# Side-chain replacements in a nanobody designed against a bacterial cytidyltransferase-related enzyme

Target, a bacterial cytidyltransferase-related enzyme or one domain of it: MTTAITFGAFDLLHYGHLRLLARMAEMASHVIVGLATDEVIMACGKAAPFYRFEIRQEMLLHTCYVNQVLRHGSAIDGGGRVKIIQEKIDFVQSHQVNLVVMGSDWRGEYDFLKPYCDVCYLERTPDISTTKIKQQLSGAVMAD

Starting binder, a 112-residue nanobody: EVQLVESGGGLVQAGGSLRLSCVASGITISDDALAWYRQPPGNERDWVATIIDEMPTYADSVKGRFTVSRDNAKNTLYLQMNSLEPEDTATYYCWDLDYQIWGQGTLVTVSS

In silico complex, binder last:
């Protein structure tokens, strides 16, 4: 059994996300998403996600590609800071992950996982992102 | 203000050694996951080494030649580079992975 993991928010799930997950499913028999909690996303200075964690998880599990979702953002140190880097390593080790797959915008940034498993960066689907969807929806409202 | 400032780069002949420093201000890095990356001229940024809870890990290309360490009293991350090769020529960056903050980089040039 080959296990792959990817990390992210997967907010406003779109066809770019699905293409990444489909490519992961071609590379591995078990596909895990380390899904960022709402708290982790906001702690990194980003706006609250459009869909809360439970909805993002539900949407992912209804794809034909994702076998498992892990809550990513539960490890907190004595100062209240989330230990997200150690949690990623813990997930890779505890789930016997063979491969980490990230979109190419993250190239190099997950290489700290290379001592534990293979790391792969896949070219993103052009012209799609959650940000672009939100921008287009704002413009579409004005057009109607 | 949170800053990471690298120093110790310079010109060195192949086979030589350099020690890079990364001094943090505005944060305490003692419990953080820290890394060194490098960007060779005209290329993408490559991972070099990571240190977490005093446990270092290294890219295959630098194992046995480079040593990462941390001095918590000085709030400083180090990279000891030995047996330098021209292929090690790059701008070296420190990165606090927990805060997701990069330093400005220090240039290392290894001549033959």

Numbering runs sequentially along each chain rather than by an antibody scheme. All structures and binding effects described here are computed, and none is measured.

The starting binder spans two parts of the target. Along one target helix, binder Asp32 forms a salt bridge with Arg81, binder Tyr99 lies against that arginine, and binder Ala33 and Leu97 meet Ile85. The second part runs from target Arg107 to Pro115 and is contacted by the binder's framework, CDR2 and CDR3. Each trial is compared with the parent sequence, meaning the best design so far.

## CDR2 and CDR3 along the Ile85 helix

Trial 1. With Asp53→Tyr in CDR2, the modelled complex appears less stable than that of the parent sequence. Binder Asp53 only grazes target Gln86, and the tyrosine variant cannot be placed reliably on the target. A large ring may be awkward at this polar margin, but the contacts do not establish a cause. Asp53 stays.

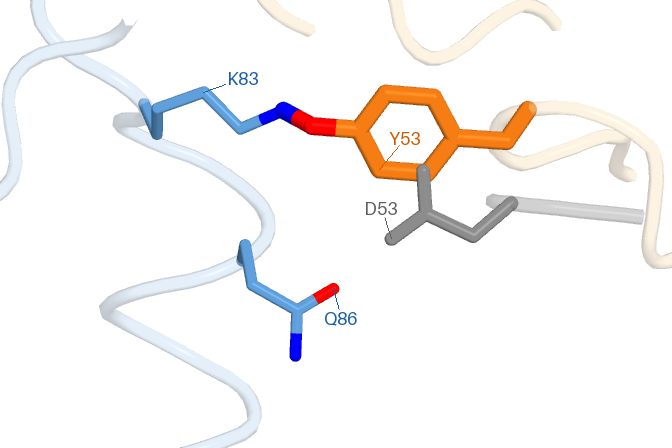
Asp53→Tyr with target Lys83 and Gln86; in the close-ups, the old side chain is gray, the new one orange and the target's residues blue. Dashes in these pictures mark polar contacts in a single prediction; the text follows the consensus of the predictions, so the two can differ.

Trial 2. The interface with Asp98→Tyr in CDR3 is predicted to be far better. The aspartate hardly reaches target Ile84 and Ile85, whereas the tyrosine packs against target Cys44, Arg81 and Ile84. An aromatic ring probably suits this largely nonpolar surface, which includes the arginine's hydrocarbon stem, better than a short, charged side chain does. Binder Asp32 gains packing with target Arg81, and binder Gln100 with target Trp106, although binder Asp31 loses a backbone hydrogen bond to target Lys83. The variant becomes the parent sequence.

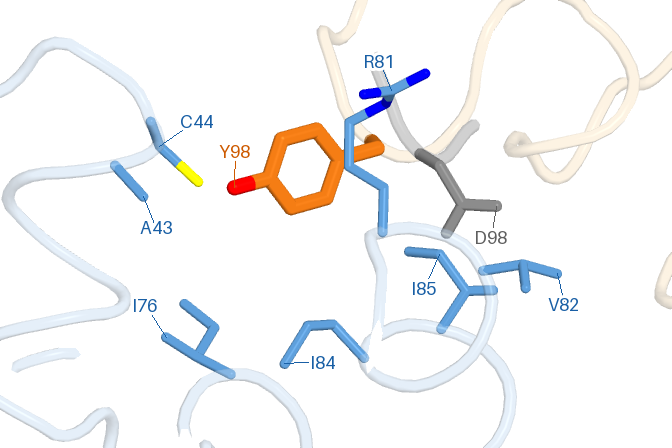
Asp98→Tyr with target Cys44, Ile76, Arg81, Ile84 and Ile85.

Trial 3. Asp53→Gln/Gln100→Phe gives what is expected to be a much worse binder. Binder Gln53 rests on target Val82, which the aspartate only brushed, and binder Phe100 meets target Trp106 as the glutamine did. Binder Asp32 loses its packing against target Arg81. These modest shifts do not readily explain so large a decline, and neither replacement is kept.

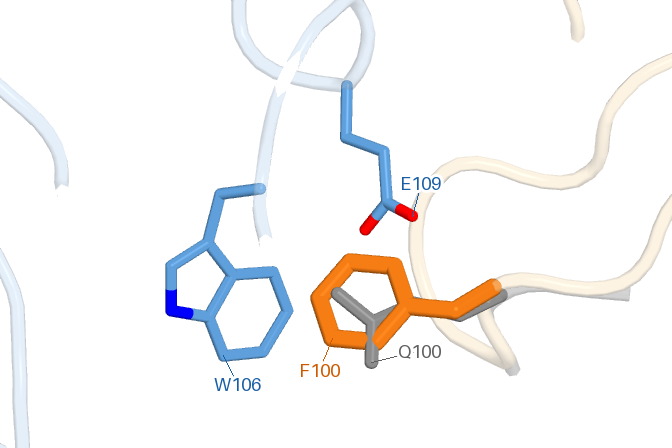
Gln100→Phe with target Trp106 and Glu109.

Trial 4. For Ile52→Val/Tyr99→Leu, predicted binding is stronger. Binder Val52 preserves the isoleucine's contact with target Gln86. Binder Leu99 still lies against target Arg81 but lacks the tyrosine's hydrogen bond to it, so that bond appears dispensable. The smaller side chains may settle more easily, though the contacts show no clear source for the gain and neither replacement can be credited alone. Both enter the parent sequence.

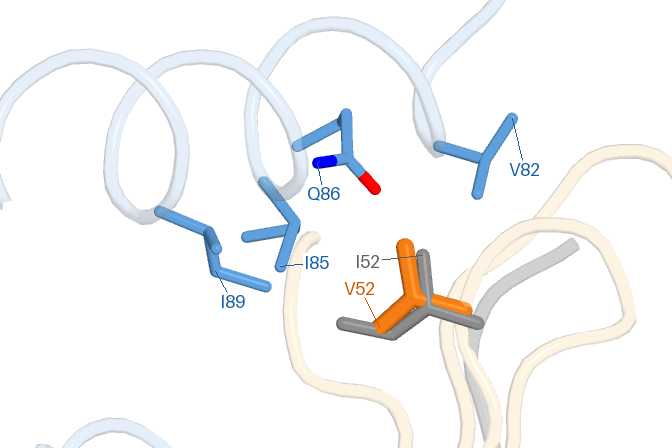
Ile52→Val with target Val82, Ile85, Gln86 and Ile89.

## The surfaces around Arg81 and Phe112

Trial 5. The Asp31→Leu/Tyr98→Asp variant shows far poorer predicted binding. In the parent sequence, binder Asp31 makes a backbone-to-backbone hydrogen bond with target Val82, and binder Tyr98 covers target Cys44, Arg81 and Ile84. The variant has no dependable binding pose. Reversing the replacement of trial 2 is a likely cause, although Leu31 may contribute, and the pair is discarded.

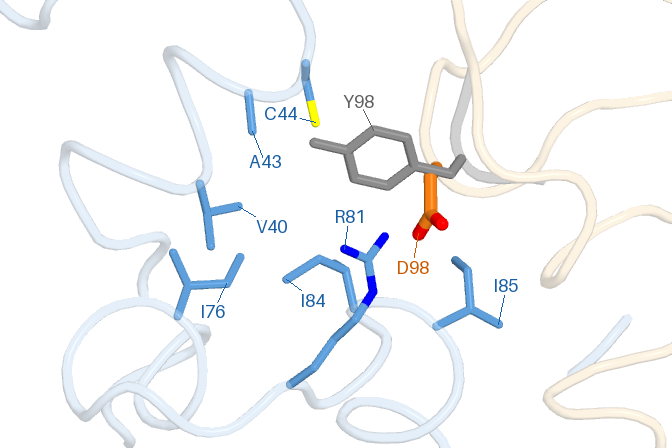
Tyr98→Asp with target Cys44, Ile76, Arg81, Ile84 and Ile85.

Trial 6. Variant Asp32→Asn/Thr50→Tyr is modelled as a severely compromised binder. Its position on the target is uncertain, so the new contacts are unknown. Asparagine lacks the charge with which binder Asp32 pairs with target Arg81, and tyrosine adds considerable bulk where binder Thr50 already touches target Phe112. Either the lost salt bridge or crowding could be responsible. The parent sequence stands.

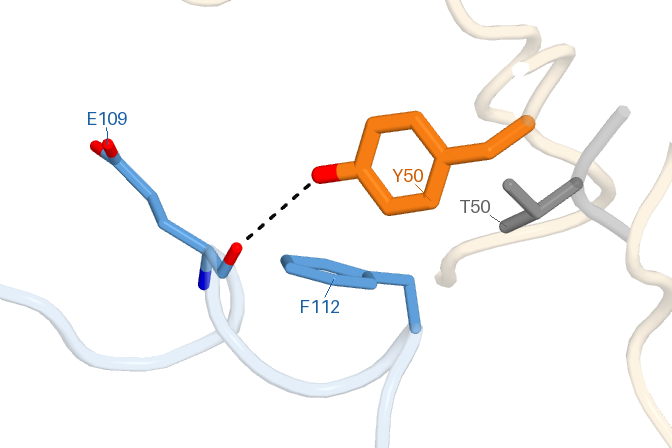
Thr50→Tyr with target Glu109 and Phe112.

Trial 7. Carrying Val52→Asp/Tyr98→Gln, the complex is predicted to be much less stable, and no convincing pose emerges. Aspartate introduces a charge where binder Val52 lay against target Gln86, while glutamine removes the binder's ring from target Cys44, Arg81 and Ile84. Both trade packing surface for polar groups that are costly to bury, which plausibly explains the decline. Neither is retained.

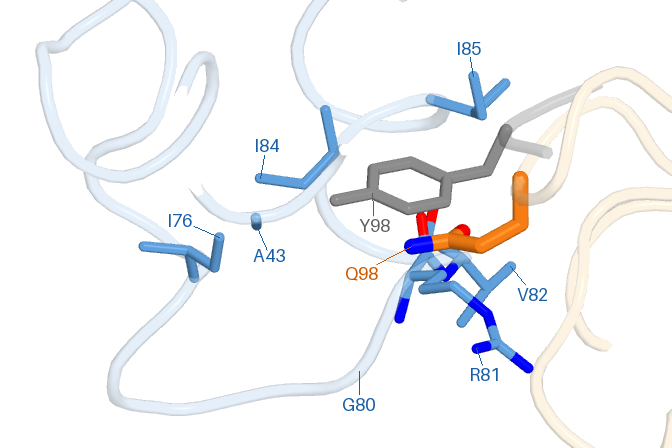
Tyr98→Gln, with the variant laid onto the earlier design's pose, beside target Ile76, Arg81, Ile84 and Ile85.

Trial 8. The computed interface for Leu97→Trp/Gln100→Ile is far worse, with no trustworthy placement of the binder. Binder Leu97 touches both target Ile85 and Phe112, linking the two parts of the site, and tryptophan may be too large for that space. Isoleucine also removes the polar end of binder Gln100, which lies on target Trp106. The two effects cannot be separated, and the variant is dropped.

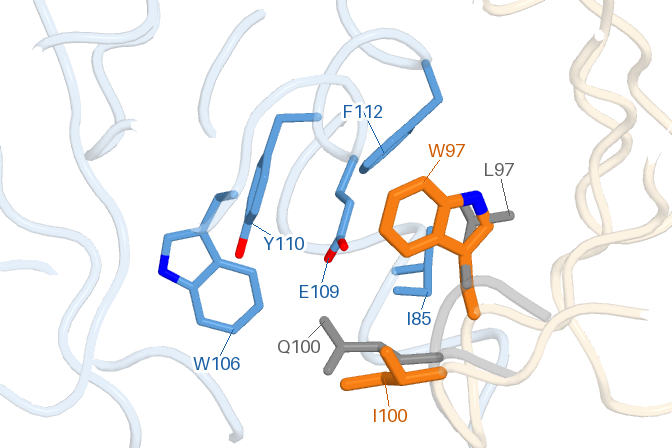
Leu97→Trp/Gln100→Ile, with the variant laid onto the earlier design's pose, beside target Ile85, Trp106, Glu109 and Phe112.

## The margins near Gln86 and Trp106

Trial 9. Asp53→Asn is predicted to be a roughly neutral change. In the current parent sequence, binder Asp53 forms a salt bridge with target Lys83, whereas the asparagine leans on target Val82. The charge pair seems to be worth little, or is offset by the new contact. Asp53 remains.

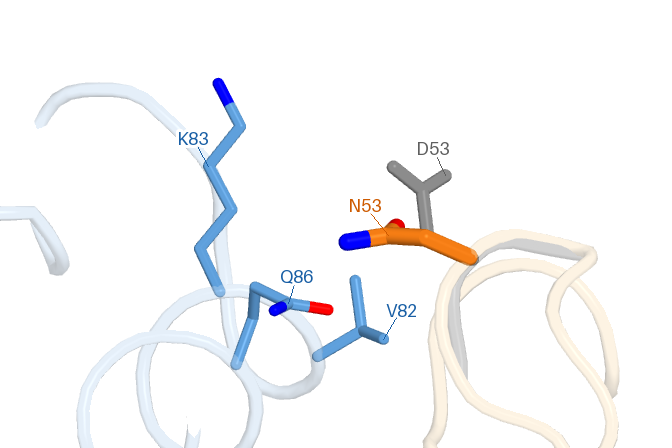
Asp53→Asn with target Val82, Lys83 and Gln86.

Trial 10. For Val52→Thr, modelled binding holds about steady. Threonine resembles valine in shape, and its hydroxyl allows a hydrogen bond to target Gln86 in place of simple packing. Binder Asp53 and Glu54 also gain contact with target Val82 and Gln86, respectively. The new bond may merely repay the cost of taking the hydroxyl out of water. Val52 is retained.

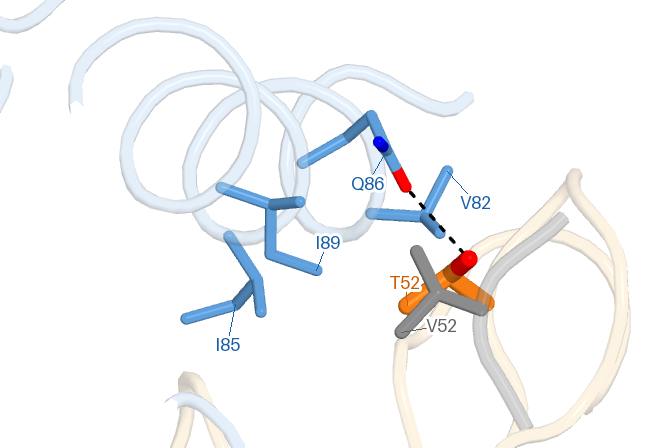
Val52→Thr with target Val82, Ile85, Gln86 and Ile89.

Trial 11. The Thr57→Ser/Gln100→Arg variant shows better predicted binding. Binder Thr57 packed against target Pro115, while the serine only skims target Phe112 and Pro115. Binder Arg100 maintains the contact with target Trp106 and adds a salt bridge to target Glu109. A long, positively charged side chain suits an aromatic ring with an acid beside it, making arginine the likelier source of the gain, although it is not tested alone. Both replacements are carried forward.

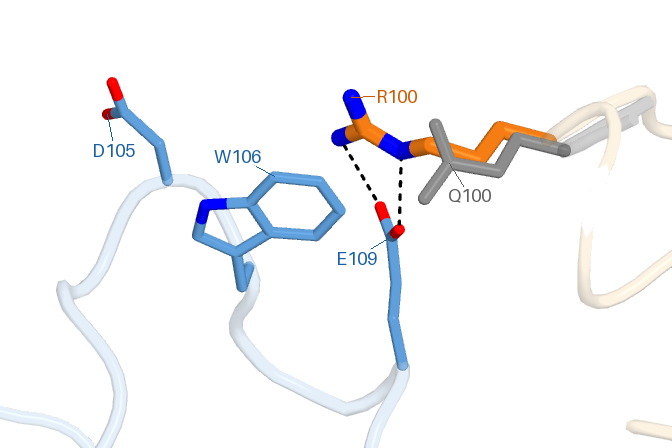
Gln100→Arg with target Asp105, Trp106 and Glu109.

## CDR1 and CDR3 around Arg81 and Val82

Trial 12. Variant Ile27→Val/Asp31→Thr is computed to be a weaker binder. Binder position 27 has only marginal contact with target Arg81 in either form. Binder Thr31 keeps the backbone hydrogen bond to target Val82 and adds packing against target Gly79, so the contacts do not explain the decline. Losing a negative charge near target Arg81 and Lys83 is one possibility. The parent sequence is unchanged.

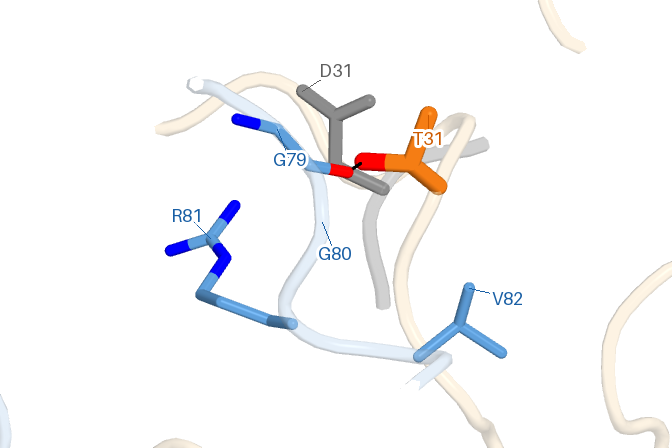
Asp31→Thr with target Gly79, Arg81 and Val82.

Trial 13. With Tyr98→Asp/Leu99→Arg, the modelled complex appears far less stable. Binder Tyr98 by now packs against target Cys44, Ile76, Arg81, Ile84 and Ile85, whereas the aspartate makes only glancing contacts. Binder Arg99 puts a positive charge close to target Arg81, where leucine offered neutral packing. Binder Ser57 gains contact with target Pro115, but the binder loses the Asp31 bond to target Val82, Asp32 packing on target Arg81 and Val52 packing on target Ile85. Lost ring packing and repulsion probably combine, and neither replacement is kept.

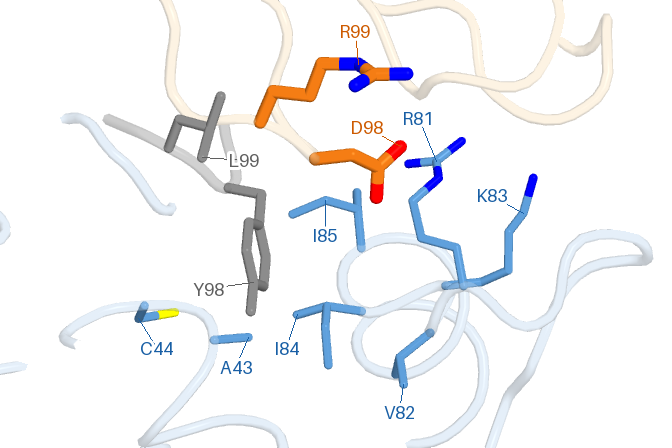
Tyr98→Asp/Leu99→Arg with target Cys44, Arg81, Ile84 and Ile85.

Trial 14. The interface with Ala33→Glu is predicted to be far worse. Binder Ala33 simply rests on target Ile85. The glutamate packs against target Lys83, Ile84 and Ile85 and hydrogen-bonds to the backbone of target residues 84 to 86. Binder Asp53 and Tyr98 gain contact with target Lys83 and Ala43, respectively. However, the binder's Asp31 bond to target Val82 disappears, as does packing of binder Asp32 on target Arg81 and binder Thr50 on target Phe112. The larger, charged group probably disturbs the fit at a cost that its added contacts cannot repay. Ala33 stays.

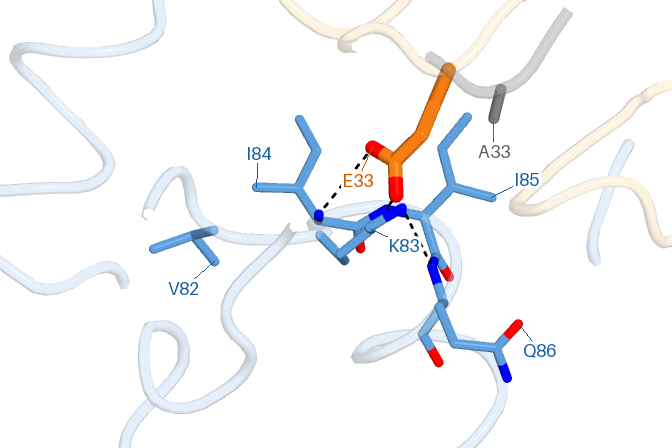
Ala33→Glu with target Lys83, Ile84, Ile85 and Gln86.

Trial 15. Thr28→Asp is expected to make little difference to binding. Binder Thr28 has no consistent contact with the target, and the aspartate scarcely reaches target Arg81. The charge is presumably too peripheral to form a useful pair, and it is not adopted.

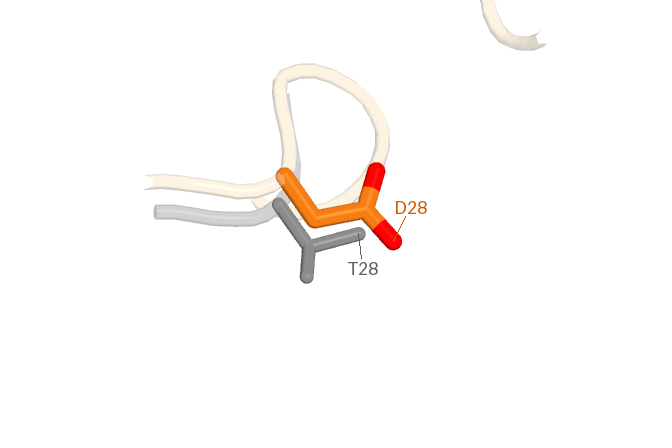
Thr28→Asp, with no target residue close enough to be drawn.

Trial 16. For Asp31→Ala/Asp32→Trp, predicted binding is much weaker. The binder loses the backbone hydrogen bond from position 31 to target Val82, along with the salt bridge and packing of Asp32 against target Arg81. Both new residues only brush those two target residues, although binder Tyr98 gains contact with target Ala43. Tryptophan's bulk apparently cannot make up for removing two acids beside an arginine. The variant is discarded.

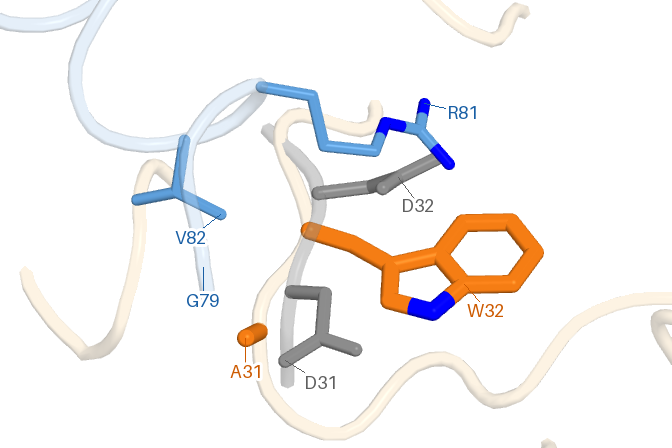
Asp31→Ala/Asp32→Trp with target Gly79, Arg81 and Val82.

## The assembled interface

The best design overall is that of trial 11, which differs from the start by Ile52→Val/Thr57→Ser/Asp98→Tyr/Tyr99→Leu/Gln100→Arg. It is predicted to bind far better than the starting nanobody, and its interface is modelled with confidence.

Final binder: EVQLVESGGGLVQAGGSLRLSCVASGITISDDALAWYRQPPGNERDWVATIVDEMPSYADSVKGRFTVSRDNAKNTLYLQMNSLEPEDTATYYCWDLYLRIWGQGTLVTVSS

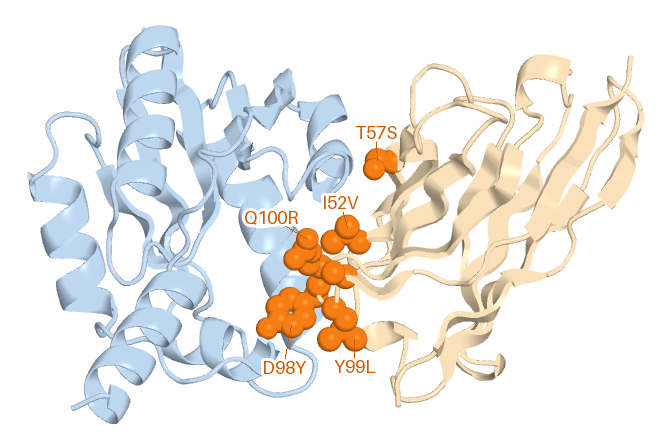
The whole final complex, with the target in pale blue, the binder in pale orange and the side chains that differ from the start as orange spheres.

## What the target wants from a binder

The predictions most clearly favor a large aromatic side chain at binder position 98, where tyrosine covers target Cys44, Ile76, Arg81, Ile84 and Ile85. Around target Arg81, they favor an acid at binder position 32 and neutral packing from Leu99, with Asp31 holding a backbone bond to target Val82. Target Ile85 is best met by modestly sized nonpolar residues, namely binder Ala33, Val52 and Leu97, although threonine serves about equally at position 52.

Across the site, the favored design pairs binder Arg100 with target Trp106 and Glu109. It retains binder Tyr37 against target Gly108, binder Trp95 against target Glu109, and binder Trp47, Thr50 and Leu97 around target Phe112. Tyr37, Trp47 and Trp95 are never varied, so their importance is inferred from contacts alone.

The predictions disfavor glutamate at binder position 33, tyrosine at 53 and aspartate at 98. Paired replacements also suggest, less certainly, avoiding extra bulk at 50 and 97, an acid at 52, a positive charge at 99, hydrophobic residues at 100 and loss of the acids at 31 and 32. Additional contacts alone do not assure better predicted binding, particularly when they come at the expense of existing ones.